Designing a minibinder against an L,D-transpeptidase

The starting design is an 80-residue, three-helix minibinder that sits against strands and loops of an L,D-transpeptidase from Pseudomonadota.

Starting binder: QRFADLSLEEQLDYARRMREWYQKLLDNQGPPGDDPAEKSLQELTAIIERFLAGESLDALTEDERKQLQRAWALYDGYMR

Target: MSGKRVNSIKIKLSEQCLSLFDEDNKLLHQYPVSTSKYGAGNENGSKKTPLGLHRIKDKLGGAMPVNEVFIGRVPHGDLNECKARNVDLPDDVIMSRIMWLEGMEPGRNKGGYVDTYQRYIYIHGTNHEESIGTASSIGCIRMCNQDVVELFRLVEPGSEVLIEE

The two are predicted to dock like this:
């Protein structure tokens, strides 16, 4: 980074891209992402990626290795160790880092039946890095594992995340 | 740093706090069932409860100690 502090994050679903901006709204960095193959939507259960202003509510996994596997937010070791131990892994594995999003717009992405946090929408790493750049998730924002480690280091709880079509 | 390198008093204090913290994570997961997430949490909780009931680290299996270490590292990293 050029020494500038990250002020905001924008995710553009049409571009499958996550962008970081400084306090002067200057672009600092961009990462390819994978968001929902079902498109944009804020309703609980829709499997769509929610729109609007969010913030990072919780950050998990900073002390863990880059290839750490999470099942129900419980760490299980790296992916190869999990396979060697025959851990019952889901098809789409949450890996590396978890940044759990909370909506900031009541009635749109917070509360009732449109609550991003209660939908468990994360920015996270994946065992399917080959799919990054294509809308192939069921709601979360997936990133390559090294990219999500870098992002995790640059952002704090409370960092704003704007998700747009 | 390793969980095993902490004093027993520190280990017990962390174990009590971890038990509460991980349980709160489950309470936000949605319906219970036989899915891997619920089983994963139940298995971790069982290890923590045995340790709090007085079972020494040496009495745990190697896999259980590794799981406790990973769980502590995640919790400690989150709290810092």
């Amino acid at each position: 980074m050029s020494g500038k502090r990250v002020n905001s994050i924008k995710i553009k679903l049409s571009e499958q891209c996550l962008s970081l901006f400084d306090e002067d709204n200057k672009l600092l960095h961009q990462y390819p992402v994978s968001t929902s193959k079902y498109g944009a939507g804020n309703e609980n259960g829709s499997k769509k990626t929610p729109l609007g202003l969010h913030r990072i509510k919780d950050k998990l996994g900073g002390a863990m290795p880059v290839n750490e596997v999470f099942i129900g937010r419980v760490p299980h070791g790296d992916l190869n160790e999990c396979k060697a131990r025959n851990v019952d892994l889901p098809d789409d594995v949450i890996m590396s880092r978890i940044m759990w999003l909370e909506g900031m717009e009541p009635g749109r992405n917070k509360g009732g039946y449109v609550d991003t946090y209660q939908r468990y929408i994360y920015i996270h790493g994946t065992n399917h890095e080959e799919s990054i750049g294509t809308a192939s998730s069921i709601g979360c924002i997936r990133m390559c594992n090294q990219d999500v480690v870098e992002l995790f280091r640059l952002v704090e709880p409370g960092s704003e995340v704007l998700i747009e079509e | 740093q390793r969980f095993a390198d902490l004093s027993l008093e520190e280990q017990l204090d962390y174990a009590r706090r971890m038990r509460e913290w991980y349980q709160k994570l489950l309470d936000n997961q949605g319906p219970p069932g036989d899915d891997p997430a619920e089983k994963s949490l139940q298995e971790l909780t069982a290890i923590i409860e045995r340790f709090l009931a007085g079972e020494s680290l040496d009495a745990l299996t190697e896999d259980e100690r590794k799981q406790l270490q990973r769980a502590w590292a995640l919790y400690d990293g989150y709290m810092r």

Binder L74 nestles among target L60, M64, F70 and P75, while binder R70 lies along target P75, H76 and G77. The loop after helix 1 reaches target Y120. All structures and binding effects here are computed, not measured. Mutations are always in the binder, and each candidate is built from and compared with the best design so far.

Problem: Do P to L at position 36 and S to A at position 40 improve binding, or are they a liability?

Solution: They improve predicted binding and are kept. On helix 2, L36 rests against target D88 and P90, where proline made little contact. A40 gives up serine's hydrogen bonds to target I71 and H76 but packs against I71 and V74. Nonpolar contact seems to suit this patch, though neither mutation is tested alone.

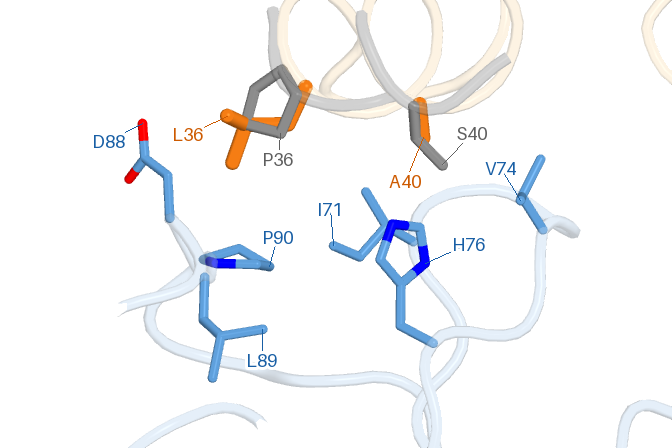
Mutations to L36 and A40 near target I71, V74, D88 and P90, with old side chains gray, new ones orange and target residues blue. Here and below, any dashes link polar atoms that lie close in one sampled model; the text counts only contacts that most of the models share.

Problem: Do L to Q at position 25 and G to D at position 77 favour binding or disfavour it?

Solution: They are predicted to favour it, and both carry forward. Binder Q25 loses leucine's packing against target L60, R73 and W100. On helix 3, D77 meets target G62 and A63 and hydrogen-bonds to the G62 backbone, which may outweigh that loss.

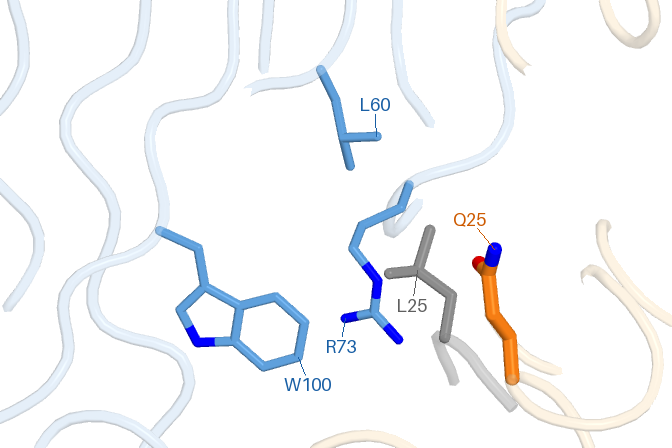
L to Q at position 25, with target L60, R73 and W100.

Problem: How do R to S at position 70 and A to W at position 73 affect the thermodynamic favourability of binding?

Solution: It is predicted to go down. Binder W73 reaches target M64, but the short S70 retains only target P75 from arginine's broad footprint, probably a poor trade.

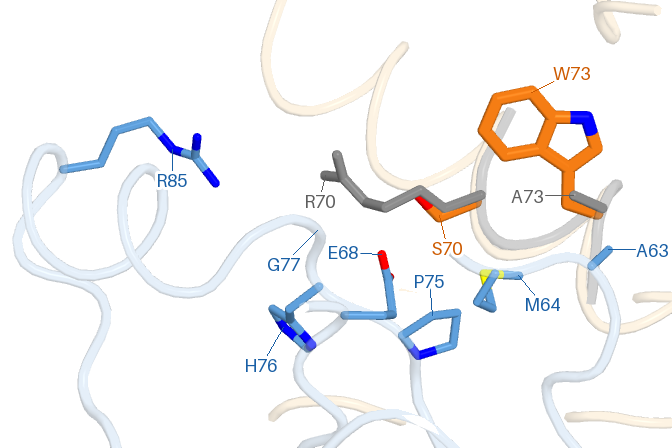
Mutations to S70 and W73, with target M64, P75 and H76.

Problem: Do L to A at position 36 and R to K at position 70 improve binding, or are they a liability?

Solution: They are a predicted liability. Lysine forms a salt bridge with target E68, but alanine seems too short to reach target D88 and P90, and binder Q67 loses its hydrogen bond to the target P75 backbone.

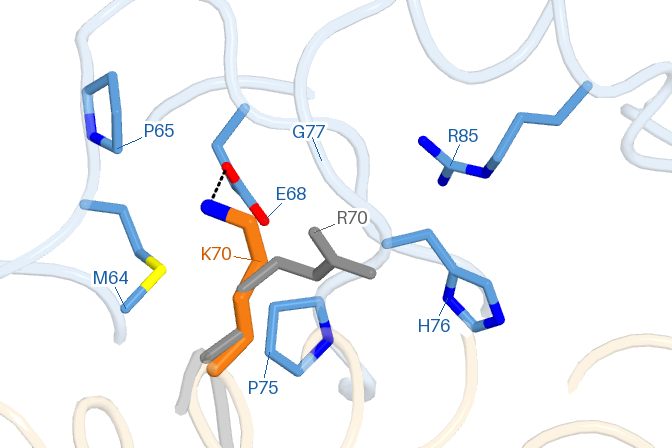
R to K at position 70, with target E68, P75 and G77.

Problem: Do L to V at position 36 and Q to F at position 67 favour binding or disfavour it?

Solution: They strongly disfavour it in the model. Valine contacts target I71 instead of D88 and P90, and phenylalanine's ring cannot replace glutamine's hydrogen bond to target P75.

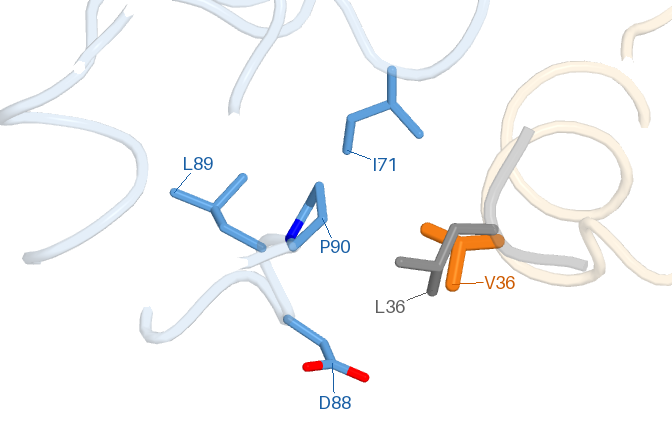
L to V at position 36, with target I71, D88 and P90.

Problem: How is the favourability of binding affected by L to Q at position 36 and A to L at position 71?

Solution: It is computed to fall sharply. Binder Q36 hydrogen-bonds to target D88, and binder L71 meets target P75. However, packing against target P90, V74 and Y120 is reduced, and the new contacts apparently cannot compensate.

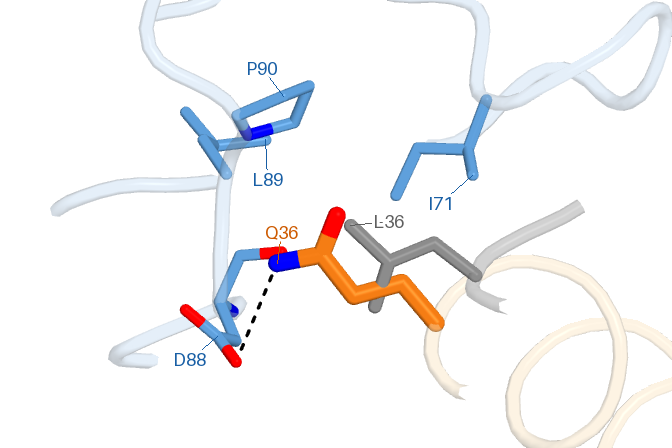
L to Q at position 36, with target D88 and P90.

Problem: Do A to S at position 37 and L to F at position 74 help binding or hinder it?

Solution: They hinder predicted binding greatly. Serine adds contact with target I71, and phenylalanine with target G61, but binder W21, L36 and A40 lose their hold on target L60, P90 and V74, respectively. The bulky ring may unsettle the wider fit.

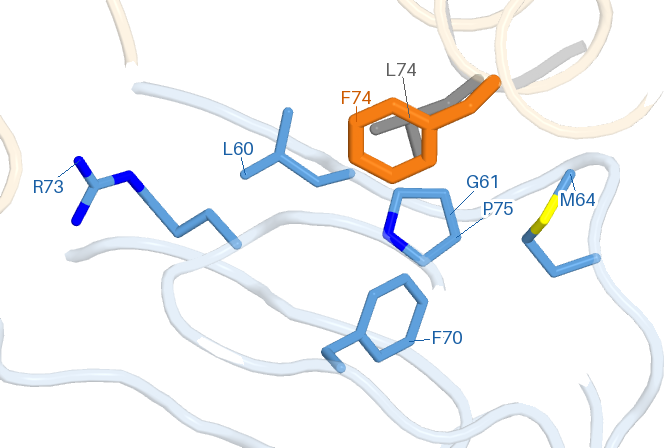
L to F at position 74, with target L60, G61, M64 and F70.

Problem: Do Q to M at position 25 and D to I at position 77 favour binding or disfavour it?

Solution: They are expected to disfavour it. Methionine restores packing against target R73. Isoleucine still covers target G62 and A63 but loses the hydrogen bond, suggesting that aspartate does more than fill space.

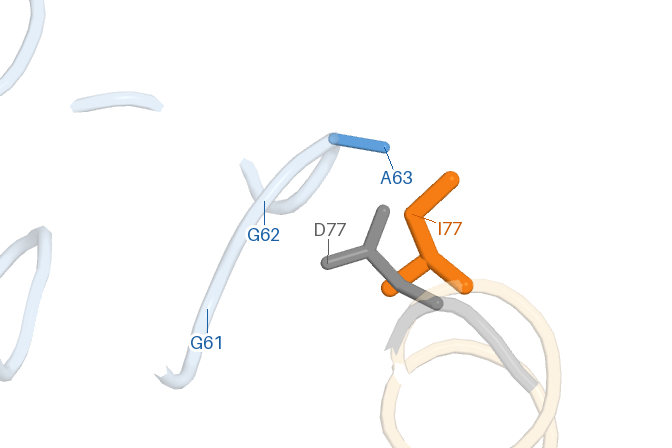
D to I at position 77, with target G62 and A63.

Problem: What do R to Y at position 70 and L to M at position 74 do to the favourability of binding?

Solution: It goes down in the prediction. Tyrosine lacks arginine's contact with target M64, and methionine lacks leucine's with target L60. Poorer coverage of this hydrophobic patch may be the cost.

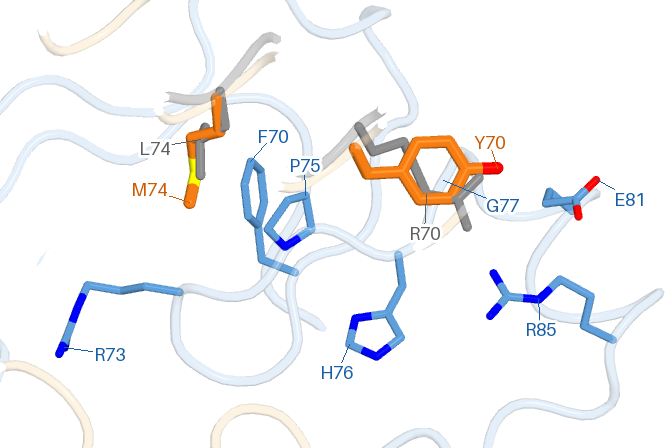
Mutations to Y70 and M74, with target F70, P75 and H76.

Problem: Do G to Y at position 30 and P to I at position 31 improve binding, or are they a liability?

Solution: Neither; they are predicted to be neutral and are not kept. In the binder loop, isoleucine takes over proline's contact with target Y120, which the new tyrosine only grazes.

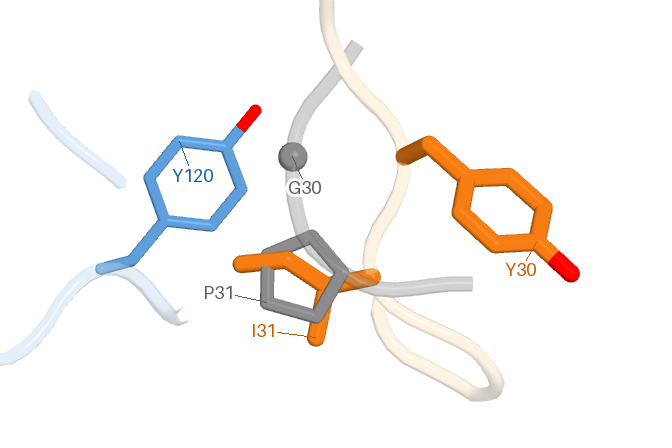
Mutations to Y30 and I31, with target Y120.

Problem: Do P to V at position 31 and L to V at position 41 favour binding or disfavour it?

Solution: Neither, the model suggests, so the best design so far stands. Binder V31 preserves contact with target Y120. Binder V41 largely withdraws from target V74, but binder Y22 packs there, perhaps compensating.

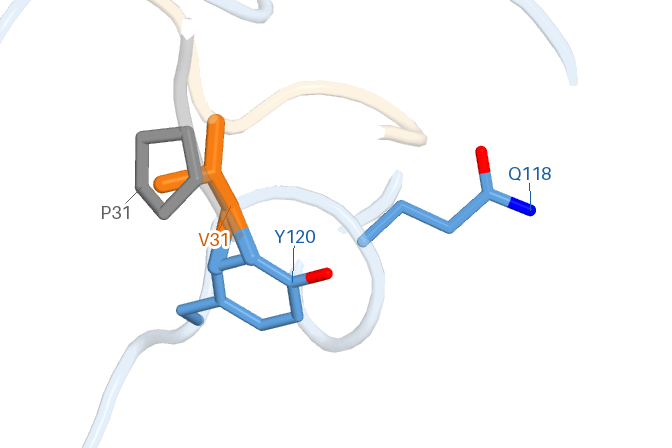
P to V at position 31, with target Q118 and Y120.

Problem: How is the favourability of binding affected by N to Y at position 28 and Y to E at position 78?

Solution: It is predicted to drop. Binder Y28 gains a backbone hydrogen bond with target Y120, but E78 forfeits tyrosine's hydrogen bond to target D58 and its packing against D58 and L60. A negative charge probably also suits that aspartate poorly.

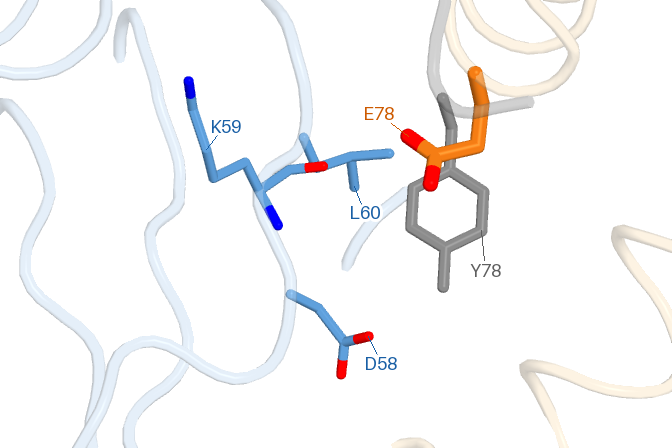
Y to E at position 78, with target D58, K59 and L60.

Problem: Do L to F at position 41 and R to E at position 70 improve binding, or are they a liability?

Solution: They are a computed liability. Phenylalanine adds contact with target R73. Glutamate removes the like-charge pairing with target R85 but creates another with target E68, a possible penalty, and binder Q67 loses its hydrogen bond.

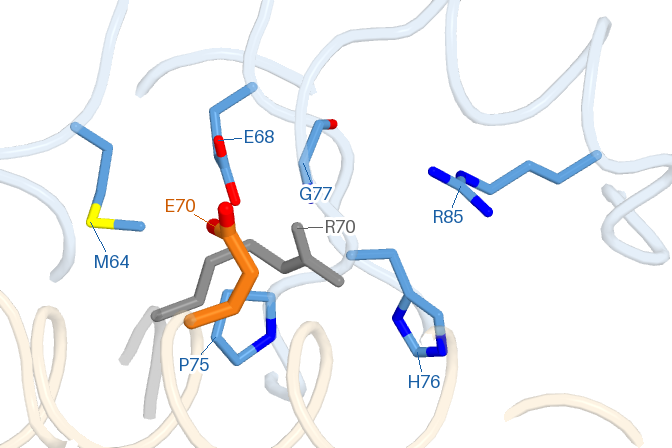
R to E at position 70, with target E68, G77 and R85.

Problem: Do Q to G at position 29 and L to Q at position 74 favour binding or disfavour it?

Solution: Neither, by prediction, and they are set aside. Glycine keeps the backbone hydrogen bond to target Y120. Binder Q74 sheds much of leucine's packing but hydrogen-bonds to the target R73 backbone, possibly an even exchange.

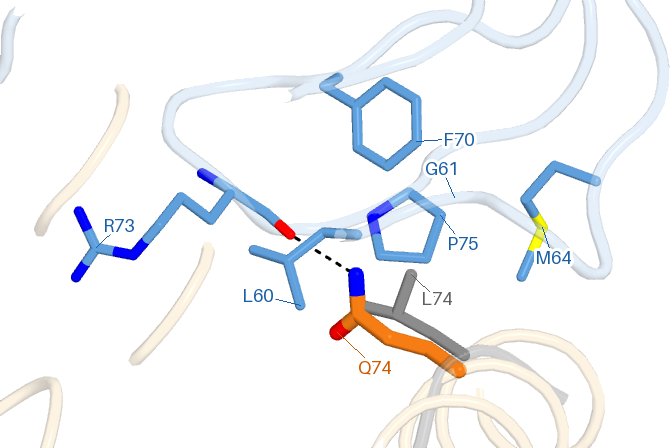
L to Q at position 74, with target L60, R73 and P75.

Problem: How do G to V at position 30 and E to K at position 55 affect the favourability of binding?

Solution: It falls steeply in the model. The binder shifts, separating its L36 from target P90 and its R70 from target M64. Neither mutated loop residue steadily touches the target, so their contacts do not explain the shift.

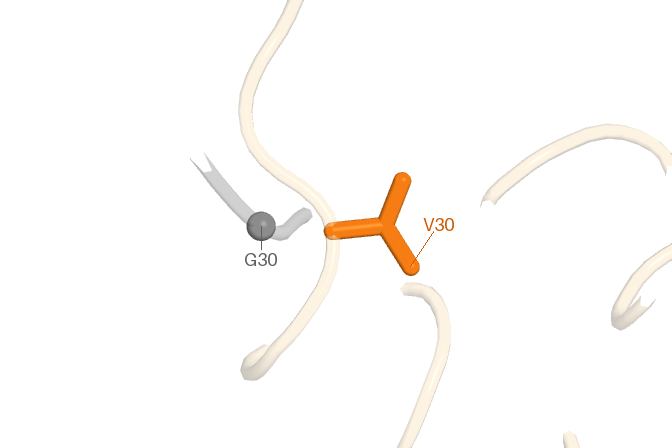
G to V at position 30, with the old binder laid onto the new pose.

Problem: Do Q to H at position 29 and G to V at position 30 improve binding, or are they a liability?

Solution: They improve predicted binding and are kept. Binder H29 lies against target W100 and makes a backbone hydrogen bond with target R73 in place of Y120. Binder V30 only brushes the target and also appears in the previous candidate, so histidine is the likelier contributor, though it is not tested alone.

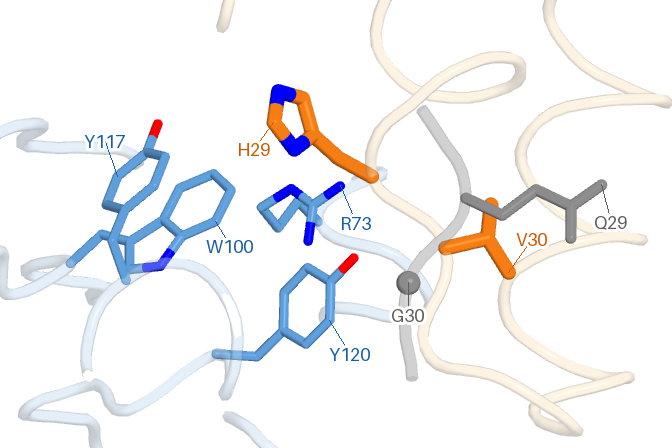
Mutations to H29 and V30, with target R73, W100 and Y120.

This candidate is the best overall. It carries the new L36, A40, Q25, D77, H29 and V30, and is predicted to bind far better than the start.

Final binder: QRFADLSLEEQLDYARRMREWYQKQLDNHVPPGDDLAEKALQELTAIIERFLAGESLDALTEDERKQLQRAWALYDDYMR

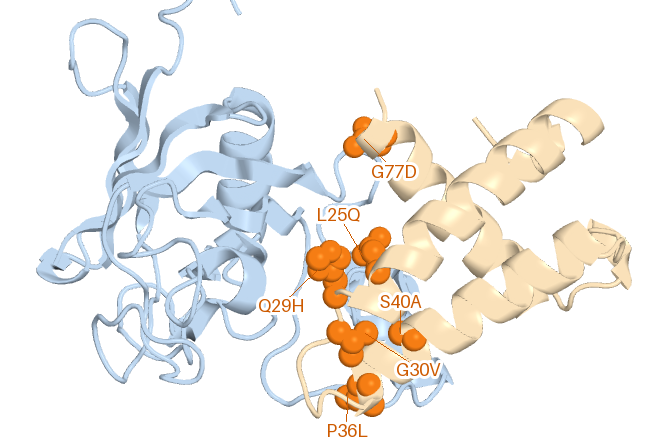
The final complex, with the target pale blue, the binder pale orange and side chains that differ from the start as orange spheres.

Because the mutations come in pairs, preferences at single positions are inferences. On helix 2, the predictions favour leucine at 36, reaching target D88 and P90, and a small nonpolar residue at 40, against target I71 and V74. In the binder loop, they favour histidine at 29 beside target W100 and tolerate proline, valine or isoleucine at 31.

On helix 3, they favour hydrogen bonds from binder Q67 and D77 to the target backbone and from binder Y78 to target D58, along with arginine's long reach at 70. Leucine suits position 74, although glutamine appears tolerable. The predictions argue against a bulky ring at 74, shorter or polar side chains at 36, acidic ones at 70 or 78, and nonpolar replacements that erase the hydrogen bonds at 67 or 77.